# Reading an antibody interface, mutant by mutant

The target is a putative gamma-glutamylcyclotransferase from Chloroflexota, or possibly one domain of it. The site considered here spans helices, strands and loops, and mixes aromatic, aliphatic and charged side chains.

Target sequence: MFNILFTYGTLQYPDVQQAVFGRVTQMTPDILDGFIKEQIVLGDNSYPIIRQNPKTFVIGKRMQVTPEELVLIDRYETSAYRRIRVTLRSGLSAWVYCE

Starting antibody Fv: VH: EVQLVQSGAEVKKPGESLRISCKGSGYTFILYKIEWVRQMPGKGLEWMGDIDPRDSTTTYSPSFQGHVTISADKSISTAYLQWSSLKASDTAMYYCARMELDDPKGLDYWGQGTLVTVSS VL: DIVMTQTPLSLPVTPGEPASISCKSSQSLLNEEYGLQALTWYLQKPGQSPQLLIYWASRRASGVPDRFSGSGSGTDFTLKISRVEAEDVGVYYCQNTKKPPYTFGQGTKLEIK

Computed backbone of the complex, before any changes:
């Protein structure tokens, strides 16, 4: 069974996908309304993070993942991120990592 | 804070080579492409080209193709604009600016500009 | 190449009054990947680097006052300032951000008359 994951950061990169869940997958452009993309400092680097903001949107990509792959992706994301269910502009229900 | 700091003003003669720099700080350099924009004295903005610093992929405006070289050294968060042989018509202000690779919101941060004067 | 044509090129305005700048492109700026209009606006204040105002035709950049608004689709775009302030003087540029070369309009110089 596949779930949809919406990504706006490093999970869009094939080398990250290979390292995290062992395959490279097709991705489709989509938009998440009601969120704003900002930066969070983790160690010496900044990474994208999103939070709710009704005035704007986040562009990114959606991909199909298995429940087992979501567990691996949860481990890849730091404690600064949590996973929630959202509705994308396409109308599809998806998981997203946020504040 | 996000900054793009460009190298200082240059006074050159026609036929000389030149490389100017644009150093990014306060952000993850490889998540953004660096774009170069020319502004001739009293004129508008002209897009010259860009570079993805992750793999050094470049795109040039046809007006500048073969006349300038854009490069980057991601290990020091720096992009370069380079001429092998300057012309008097290269006299201009040159800006670098960044655009997010995954969310192209336009050129959200700009360098301070580098004035290049080419005269005999 | 996509040609960007701005009107007017010079715009004298009384403080407190509205201003409107037109930008027309020779080709549609619809980004088919996202269904958004790839048109970006900048302001270059005297003696300064350009600064981002509006992206995706209608989205204000961070820190841009809400008196600035962008609209339009396809080939016809407009930047509006609801009440011009003295700090708004400078040259306004639109840019094709759909495909390279990412061409700019000629600029519109906004001045207090």
């Amino acid at each position: 069974m596949f779930n949809i994951l919406f990504t706006y950061g490093t999970l869009q990169y094939p080398d990250v996908q290979q390292a995290v869940f062992g395959r490279v997958t097709q991705m489709t452009p989509d938009i998440l309304d009601g969120f704003i993309k900002e930066q969070i400092v983790l160690g010496d680097n900044s990474y994208p993070i999103i939070r709710q903001n009704p005035k704007t949107f986040v562009i990114g990509k959606r991909m199909q993942v298995t429940p087992e792959e979501l567990v691996l992706i949860d481990r890849y994301e730091t404690s600064a991120y949590r996973r929630i269910r959202v509705t994308l502009r396409s109308g599809l229900s998806a998981w997203v990592y946020c504040e | 804070e996000v900054q793009l700091v460009q190298s200082g003003a240059e006074v050159k003669k026609p036929g000389e080579s030149l490389r100017i720099s644009c150093k990014g700080s306060g952000y993850t350099f490889i998540l953004y492409k660096i774009e170069w924009v020319r502004q001739m004295p009293g004129k508008g903005l002209e897009w010259m080209g860009d570079i993805d610093p992750r793999d050094s992929t470049t795109t040039y405006s046809p007006s500048f193709q073969g006349h300038v070289t854009i490069s980057a050294d991601k290990s020091i968060s720096t992009a370069y604009l380079q001429w092998s042989s300057l012309k008097a018509s290269d006299t201009a202000m040159y800006y670098c600016a960044r655009m997010e690779l995954d969310d192209p919101k336009g050129l959200d941060y700009w360098g301070q500009g580098t004035l290049v004067t080419v005269s005999s | 190449d996509i040609v960007m044509t701005q009107t007017p090129l010079s715009l004298p305005v009384t403080p407190g009054e509205p201003a409107s700048i037109s930008c027309k492109s020779s080709q549609s700026l619809l980004n088919e990947e996202y269904g958004l209009q790839a048109l970006t606006w900048y302001l270059q204040k005297p003696g300064q680097s350009p600064q981002l105002l509006i992206y995706w035709a209608s989205r204000r950049a961070s820190g841009v006052p809400d008196r600035f608004s962008g609209s339009g689709s396809g080939t016809d775009f407009t930047l509006k300032i609801s009440r011009v302030e003295a700090e708004d003087v400078g040259v306004y540029y639109c840019q094709n951000t759909k495909k390279p070369p990412y061409t700019f309009g000629q600029g519109t110089k906004l001045e207090i008359k």

Every structure and binding effect described here is computed, and none has been measured. Numbering runs sequentially along each chain, without an antibody numbering scheme, and binder residues are marked heavy or light. Each mutant is made from, and compared with, the best design so far, called the template. The starting antibody cannot be placed reliably on the target, so its contacts are unknown.

## Heavy E100Q

Q: Heavy Glu100 in CDR-H3 becomes glutamine, keeping its shape but losing its charge. Does this improve predicted binding?

A: No, it is predicted to bind worse. The charge may matter, but neither antibody has a dependable pose to show why.

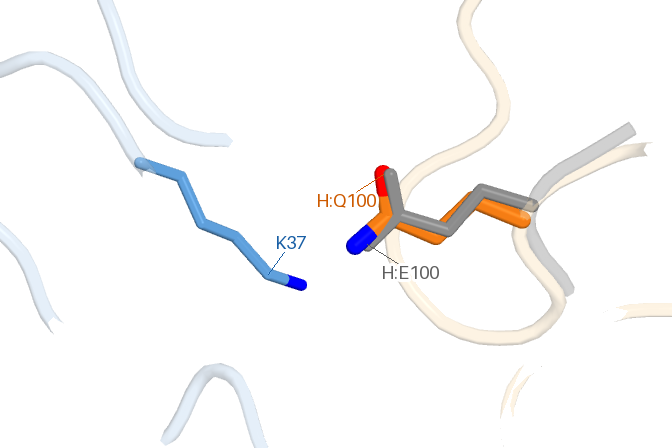
Heavy E100Q beside target Lys37, with the old side chain gray, the new one orange and the target blue. The close-ups each come from a single predicted structure, whose polar contacts are dashed; the text goes by what most predictions agree on, which may be fewer bonds.

## Heavy D103W

Q: Heavy Asp103 in CDR-H3 trades a small acid for bulky tryptophan. Does the mutant retain less predicted affinity than the template?

A: Yes, it is predicted to retain less. Lost charge or added bulk could be responsible, but its placement is uncertain.

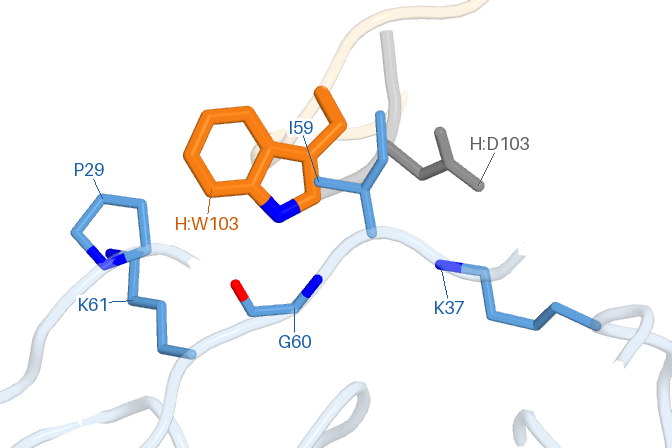
Heavy D103W with target Lys37, Ile59 and Lys61.

## Heavy D103Q / light Y34R

Q: Heavy Asp103 turns neutral, while aromatic light Tyr34 in CDR-L1 becomes positive. Is this modelled as a poorer binder?

A: Yes, it is a poorer binder in the model. No trustworthy contacts explain the loss.

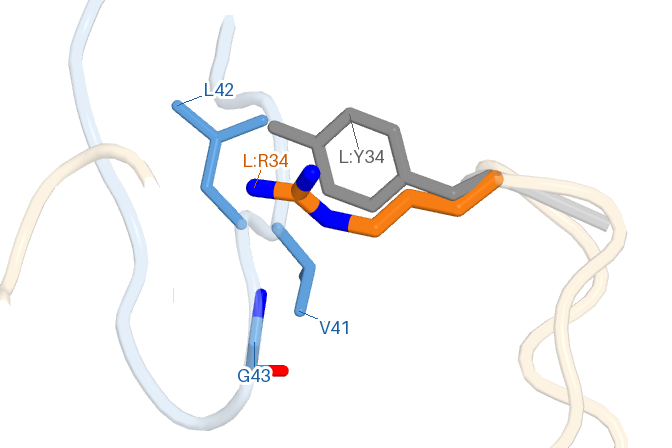
Light Y34R near target Val41, Leu42 and Gly43, with the template laid onto the mutant's pose.

## Heavy Y32L / light E33P

Q: Heavy Tyr32 in CDR-H1 loses its ring, and light Glu33 in CDR-L1 becomes rigid proline. Is this likely to harm binding?

A: No, the prediction is roughly neutral. The pose remains unresolved, and the template stays.

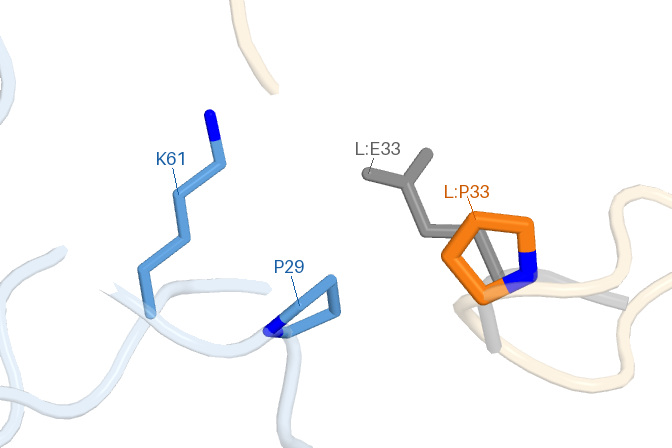
Light E33P with target Pro29 and Lys61.

## Heavy D102N / light Y34M

Q: Heavy Asp102 in CDR-H3 becomes an amide, and light Tyr34 becomes flexible methionine. Would this strengthen the predicted grip?

A: No, the predicted grip weakens. Without a settled pose, the cause stays open.

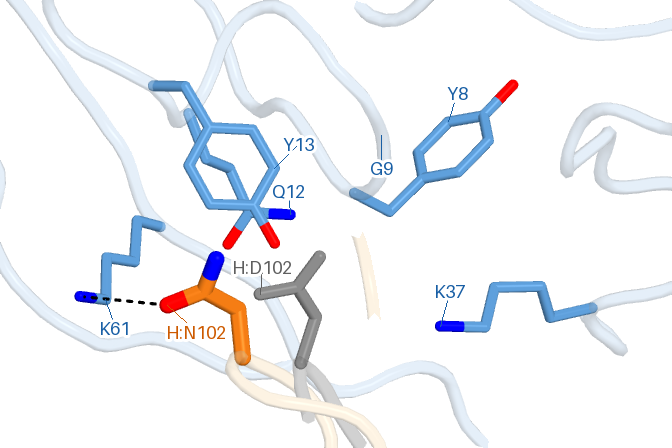
Heavy D102N with target Gln12, Tyr13, Lys37 and Lys61.

## Light Y34R/Y55K

Q: Light Tyr34 and the framework residue light Tyr55 both give way to positive side chains. Does the antibody bind better in the model?

A: No, modelled binding is worse, again with no reliable contacts to interpret.

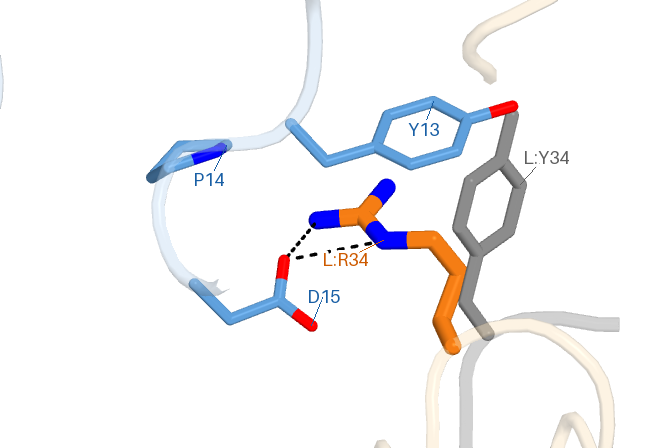
Light Y34R near target Tyr13, Pro14 and Asp15, with the template laid onto the mutant's pose.

## Heavy D102T/D103F

Q: Heavy Asp102 and Asp103 become threonine and phenylalanine. Does this mutant retain less computed affinity?

A: Yes, computed affinity falls, and the pose is still uncertain. Every mutant so far that removes a CDR-H3 acid fares worse, suggesting that this loop benefits from negative charge.

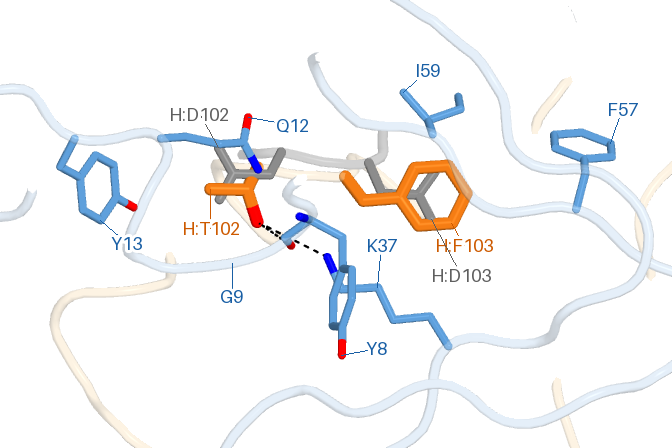
Heavy D102T/D103F with target Gln12, Tyr13, Lys37, Phe57 and Ile59.

## Light L36Y

Q: Light Leu36 in CDR-L1 becomes the larger, aromatic tyrosine. Is this expected to be a poorer binder?

A: No, it is predicted to be a better binder, and it becomes the template. The antibody now has a credible pose, with light Tyr36 resting against target Phe57 and Ile59. A broad ring plausibly covers this hydrophobic strand surface better than leucine does.

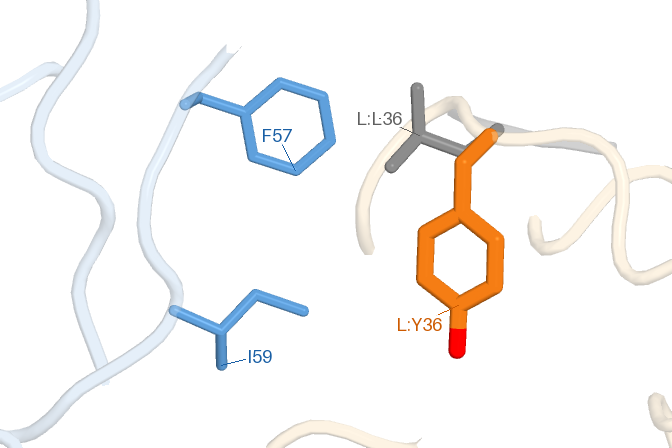
Light L36Y near target Phe57 and Ile59, with the earlier antibody laid onto the mutant's pose.

## Heavy G26M/Y27F/L31K

Q: In CDR-H1, heavy Gly26 hydrogen-bonds backbone to backbone with target Ser46, and heavy Tyr27 grazes target Asn45 and Ser46. Heavy Leu31 nestles against target Thr10, Tyr13 and Pro48. Are methionine, phenylalanine and lysine, respectively, likely to harm binding?

A: Yes, the predicted harm is large, and the antibody can no longer be placed reliably. Lysine may suit the largely nonpolar patch poorly, or losing glycine may strain the loop, but these effects cannot be separated.

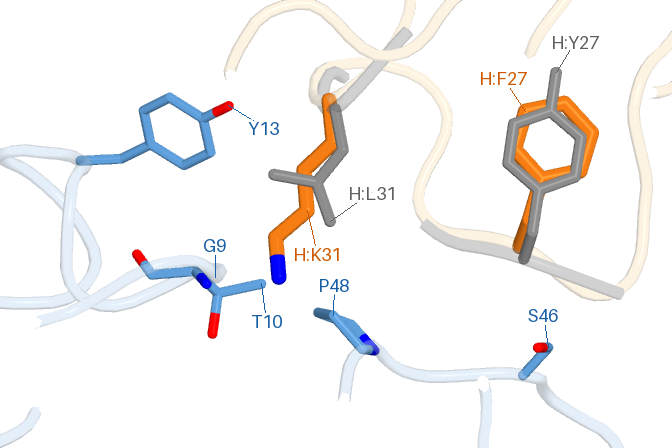
Heavy Y27F/L31K near target Thr10, Tyr13, Ser46 and Pro48, with the mutant laid onto the template's pose.

## Heavy L31N

Q: Heavy Leu31 alone changes, putting polar asparagine beside target Thr10, Tyr13 and Pro48. Would that tighten the modelled grip?

A: No, the modelled grip loosens. Heavy Asn31 touches target Tyr13 and makes a backbone hydrogen bond to it, but loses target Thr10 and Pro48. Elsewhere, light Glu33 gains contact with target Pro29. These gains apparently cannot replace leucine's hydrophobic fit.

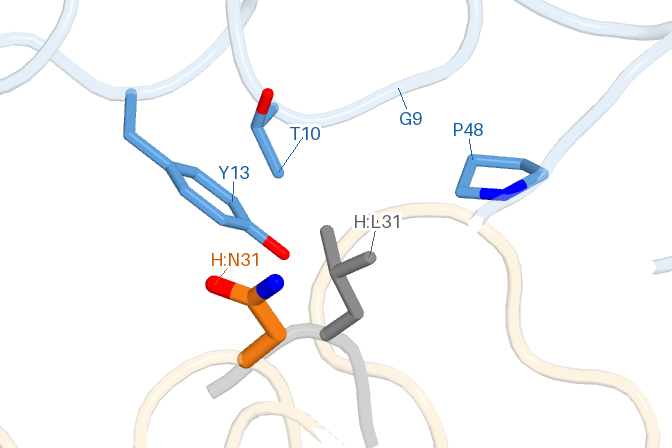
Heavy L31N with target Gly9, Thr10, Tyr13 and Pro48.

## Heavy I30V

Q: Heavy Ile30 in CDR-H1 leans on target Tyr13. Does shortening it to valine improve predicted binding?

A: No, predicted binding stays about the same, and the template is kept. Valine only brushes target Tyr13, while heavy Asp102 gains a hydrogen bond to that tyrosine, perhaps offsetting the loss.

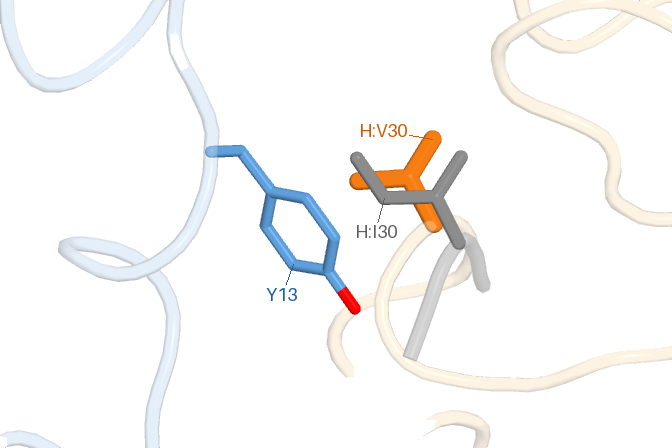
Heavy I30V beside target Tyr13.

## Heavy E100Q on the light L36Y template

Q: In this template, heavy Glu100 forms a salt bridge with target Lys37. Does the glutamine mutant retain less predicted affinity?

A: Yes, it retains less in the prediction. Glutamine scarcely contacts target Lys37. Hydrogen bonds appear from heavy Asp102 to target Gln12 and from the light Tyr34 backbone to target Arg89, but the lost charge pair probably outweighs them.

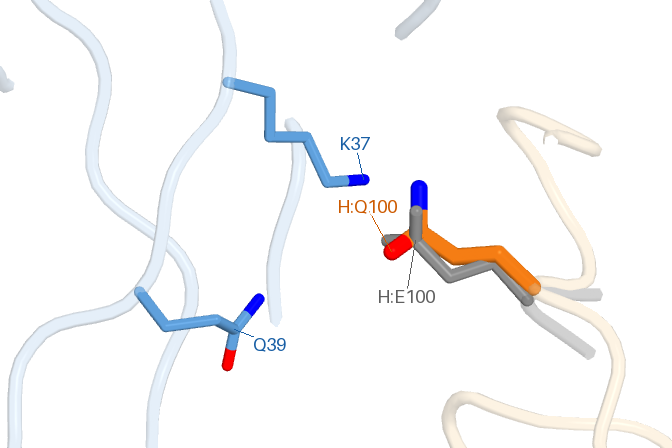
Heavy E100Q with target Lys37 and Gln39.

## Heavy L31G / light Y34R/R59S

Q: Heavy Leu31 covers target Thr10, Tyr13 and Pro48, and light Tyr34 lies on target Ile31 and Ile59. Light Arg59 in CDR-L2 touches and hydrogen-bonds to target Thr56. Do glycine, arginine and serine, respectively, make a poorer predicted binder?

A: Yes, a far poorer one in the model, with no dependable pose. Stripping hydrophobic contacts from both chains is a plausible cause, though no single mutation can be blamed.

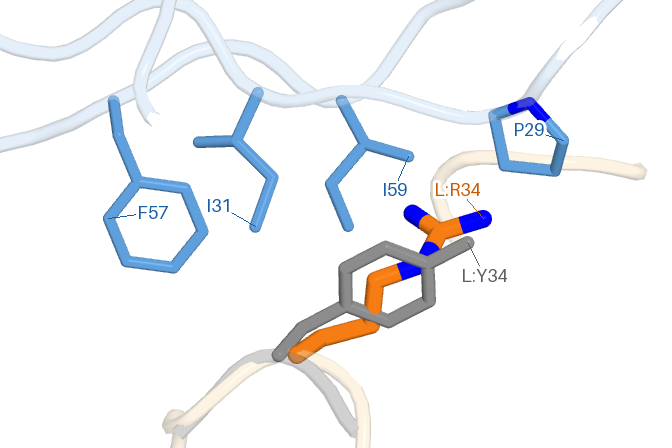
Light Y34R near target Pro29, Ile31, Phe57 and Ile59, with the mutant laid onto the template's pose.

## Heavy F29G/L101I

Q: Neither heavy Phe29 in CDR-H1 nor heavy Leu101 in CDR-H3 touches the target consistently. Is changing them to glycine and isoleucine likely to be harmful?

A: No, it is predicted to be beneficial, and this mutant becomes the template. Neither new residue makes a lasting contact. Heavy Asp102 gains a hydrogen bond to target Tyr13, while light Arg59 lets go of target Thr56. These contacts do not clearly explain the gain, which may come from altered loop shape.

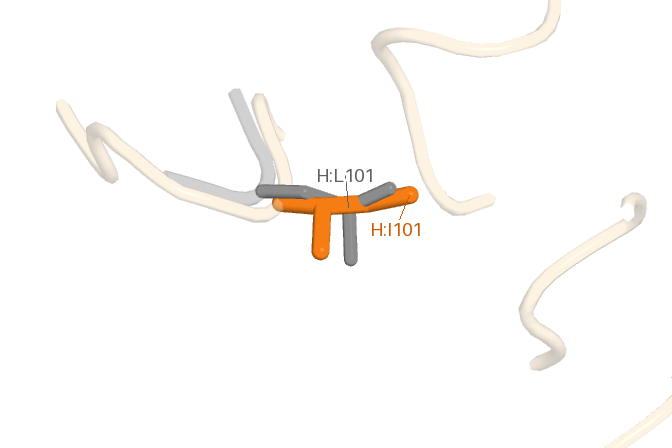
Heavy L101I, with no target residue close enough to draw.

## Heavy L31Q/Y32E/E100D

Q: Heavy Leu31 now contacts target Gly9, Thr10, Tyr13 and Pro48, heavy Tyr32 skims target Gln39, and heavy Glu100 pairs with target Lys37. Would glutamine, glutamate and aspartate, respectively, strengthen the computed grip?

A: No, the computed grip weakens. Heavy Gln31 keeps the same neighbours and heavy Asp100 keeps the salt bridge, while heavy Glu32 has no stable partner.

Elsewhere, heavy Thr28 shifts from target Thr10 to Tyr47. Heavy Asp102 settles against target Gln12 and Tyr13 but loses its salt bridge to target Lys61, and heavy Asp103 leaves target Ile59. The cost may lie in these indirect losses.

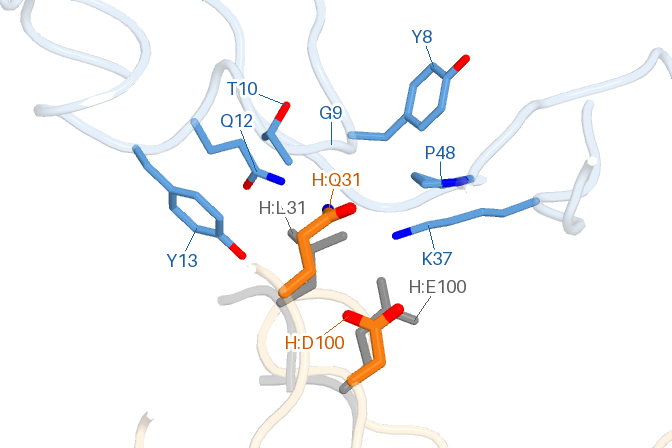
Heavy L31Q/E100D with target Gly9, Thr10, Tyr13, Lys37 and Pro48.

## Heavy D52Q/D102E / light E33D

Q: Heavy Asp52 in CDR-H2 has no consistent target contact, and light Glu33 just reaches target Pro29. Heavy Asp102 hydrogen-bonds to target Tyr13 and pairs with target Lys61. Does predicted binding improve with glutamine at heavy 52, a longer acid at heavy 102 and a shorter one at light 33?

A: Yes, predicted binding goes up, and this becomes the template. Heavy Glu102 keeps the salt bridge and trades the hydrogen bond for packing against target Gln12 and Tyr13. Light Asp33 rests on target Pro29, while heavy Gln52 still lacks a steady partner.

Light Tyr34 gains contact with target Pro29 and a hydrogen bond to the target Gly60 backbone, and the heavy Gly26 backbone adds a bond to target Ser46. Packing is lost between heavy Thr28 and target Thr10, and between light Tyr36 and target Phe57 and Ile59. Resizing the acids may improve the fit while preserving charge, but no mutation can be credited alone.

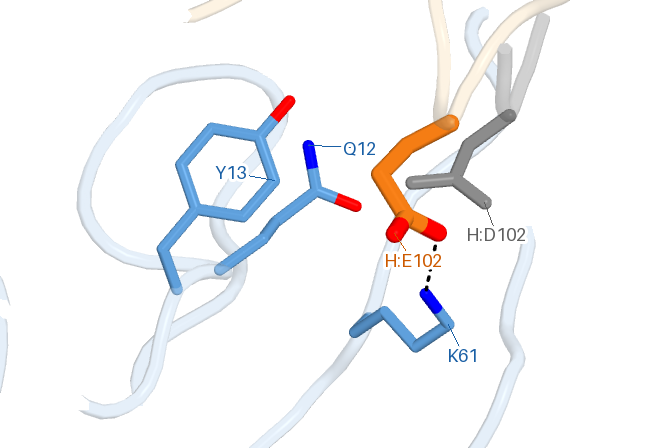
Heavy D102E with target Gln12, Tyr13 and Lys61.

## Heavy Y27H/I30V / light Y36F

Q: Heavy Tyr27 grazes target Asn45 and Ser46. Heavy Ile30 touches target Thr10 and bonds through its backbone to target Tyr13, and light Tyr36 now only brushes target Ile59. With histidine, valine and phenylalanine, respectively, is less predicted affinity retained?

A: Yes, predicted affinity drops. Heavy His27 and Val30 lack stable contacts, while light Phe36 still brushes target Ile59. Heavy Thr28 gains target Asn45, but heavy Gly26 loses its bonds to target Ser46, and heavy Leu31 loses target Thr10. CDR-H1 seems to loosen. Heavy I30V alone is about neutral in an earlier template, so the other mutations or the changed context may matter.

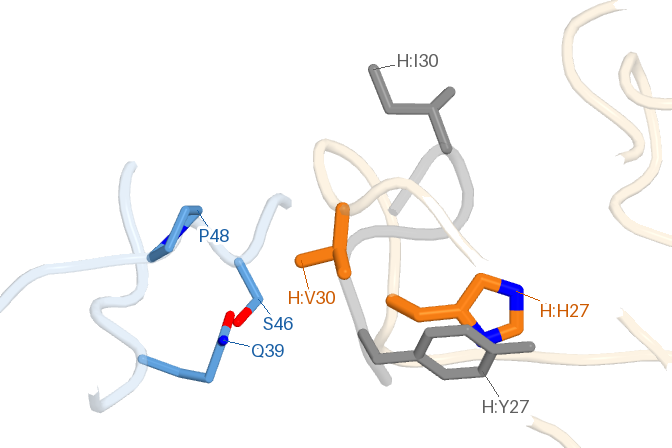
Heavy Y27H/I30V near target Gln39, Ser46 and Pro48, with the template laid onto the mutant's pose.

## The resulting design

The best design carries heavy F29G/D52Q/L101I/D102E and light E33D/L36Y. It is predicted to bind far better than the starting antibody, with moderate confidence in the modelled interface.

Final sequence: VH: EVQLVQSGAEVKKPGESLRISCKGSGYTGILYKIEWVRQMPGKGLEWMGDIQPRDSTTTYSPSFQGHVTISADKSISTAYLQWSSLKASDTAMYYCARMEIEDPKGLDYWGQGTLVTVSS VL: DIVMTQTPLSLPVTPGEPASISCKSSQSLLNEDYGYQALTWYLQKPGQSPQLLIYWASRRASGVPDRFSGSGSGTDFTLKISRVEAEDVGVYYCQNTKKPPYTFGQGTKLEIK

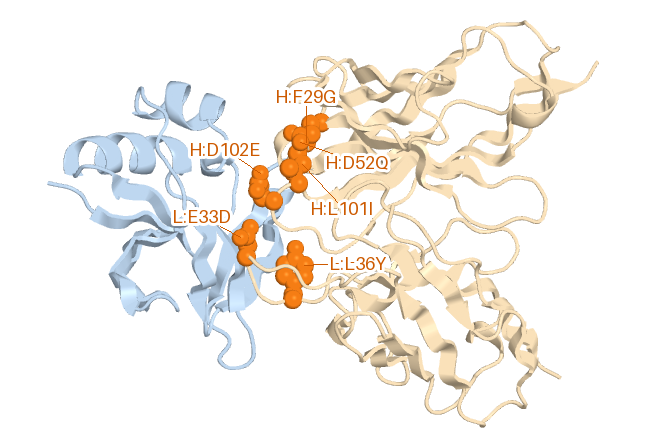
The whole final complex, with the target pale blue, the antibody pale orange and side chains that differ from the start as orange spheres.

## What this target wants

The predictions favor an acidic CDR-H3, with heavy Glu100 and Asp103 paired to target Lys37, and heavy Glu102 to target Lys61. The evidence is most direct at heavy 100, where simply removing the charge lowers predicted binding. In CDR-H2, positive heavy Arg54 pairs with target Asp15, though no mutant tests it.

They also favor hydrophobic cover on two patches. Leucine at heavy 31 fits against target Gly9, Thr10, Tyr13 and Pro48. Aromatic light Tyr34 and Trp56 together cover target Pro29, Ile31, Phe57 and Ile59. Tyrosine at light 36 improves predicted binding when introduced, although its direct contact later fades. Alongside these patches, heavy Gly26 and Thr28 hold target Ser46 through backbone hydrogen bonds, so the shape of CDR-H1 is worth preserving.

The predictions argue against neutralizing the CDR-H3 acids or making heavy 31 polar. Replacing light Tyr34 also looks unfavorable, though it is only tried together with other mutations.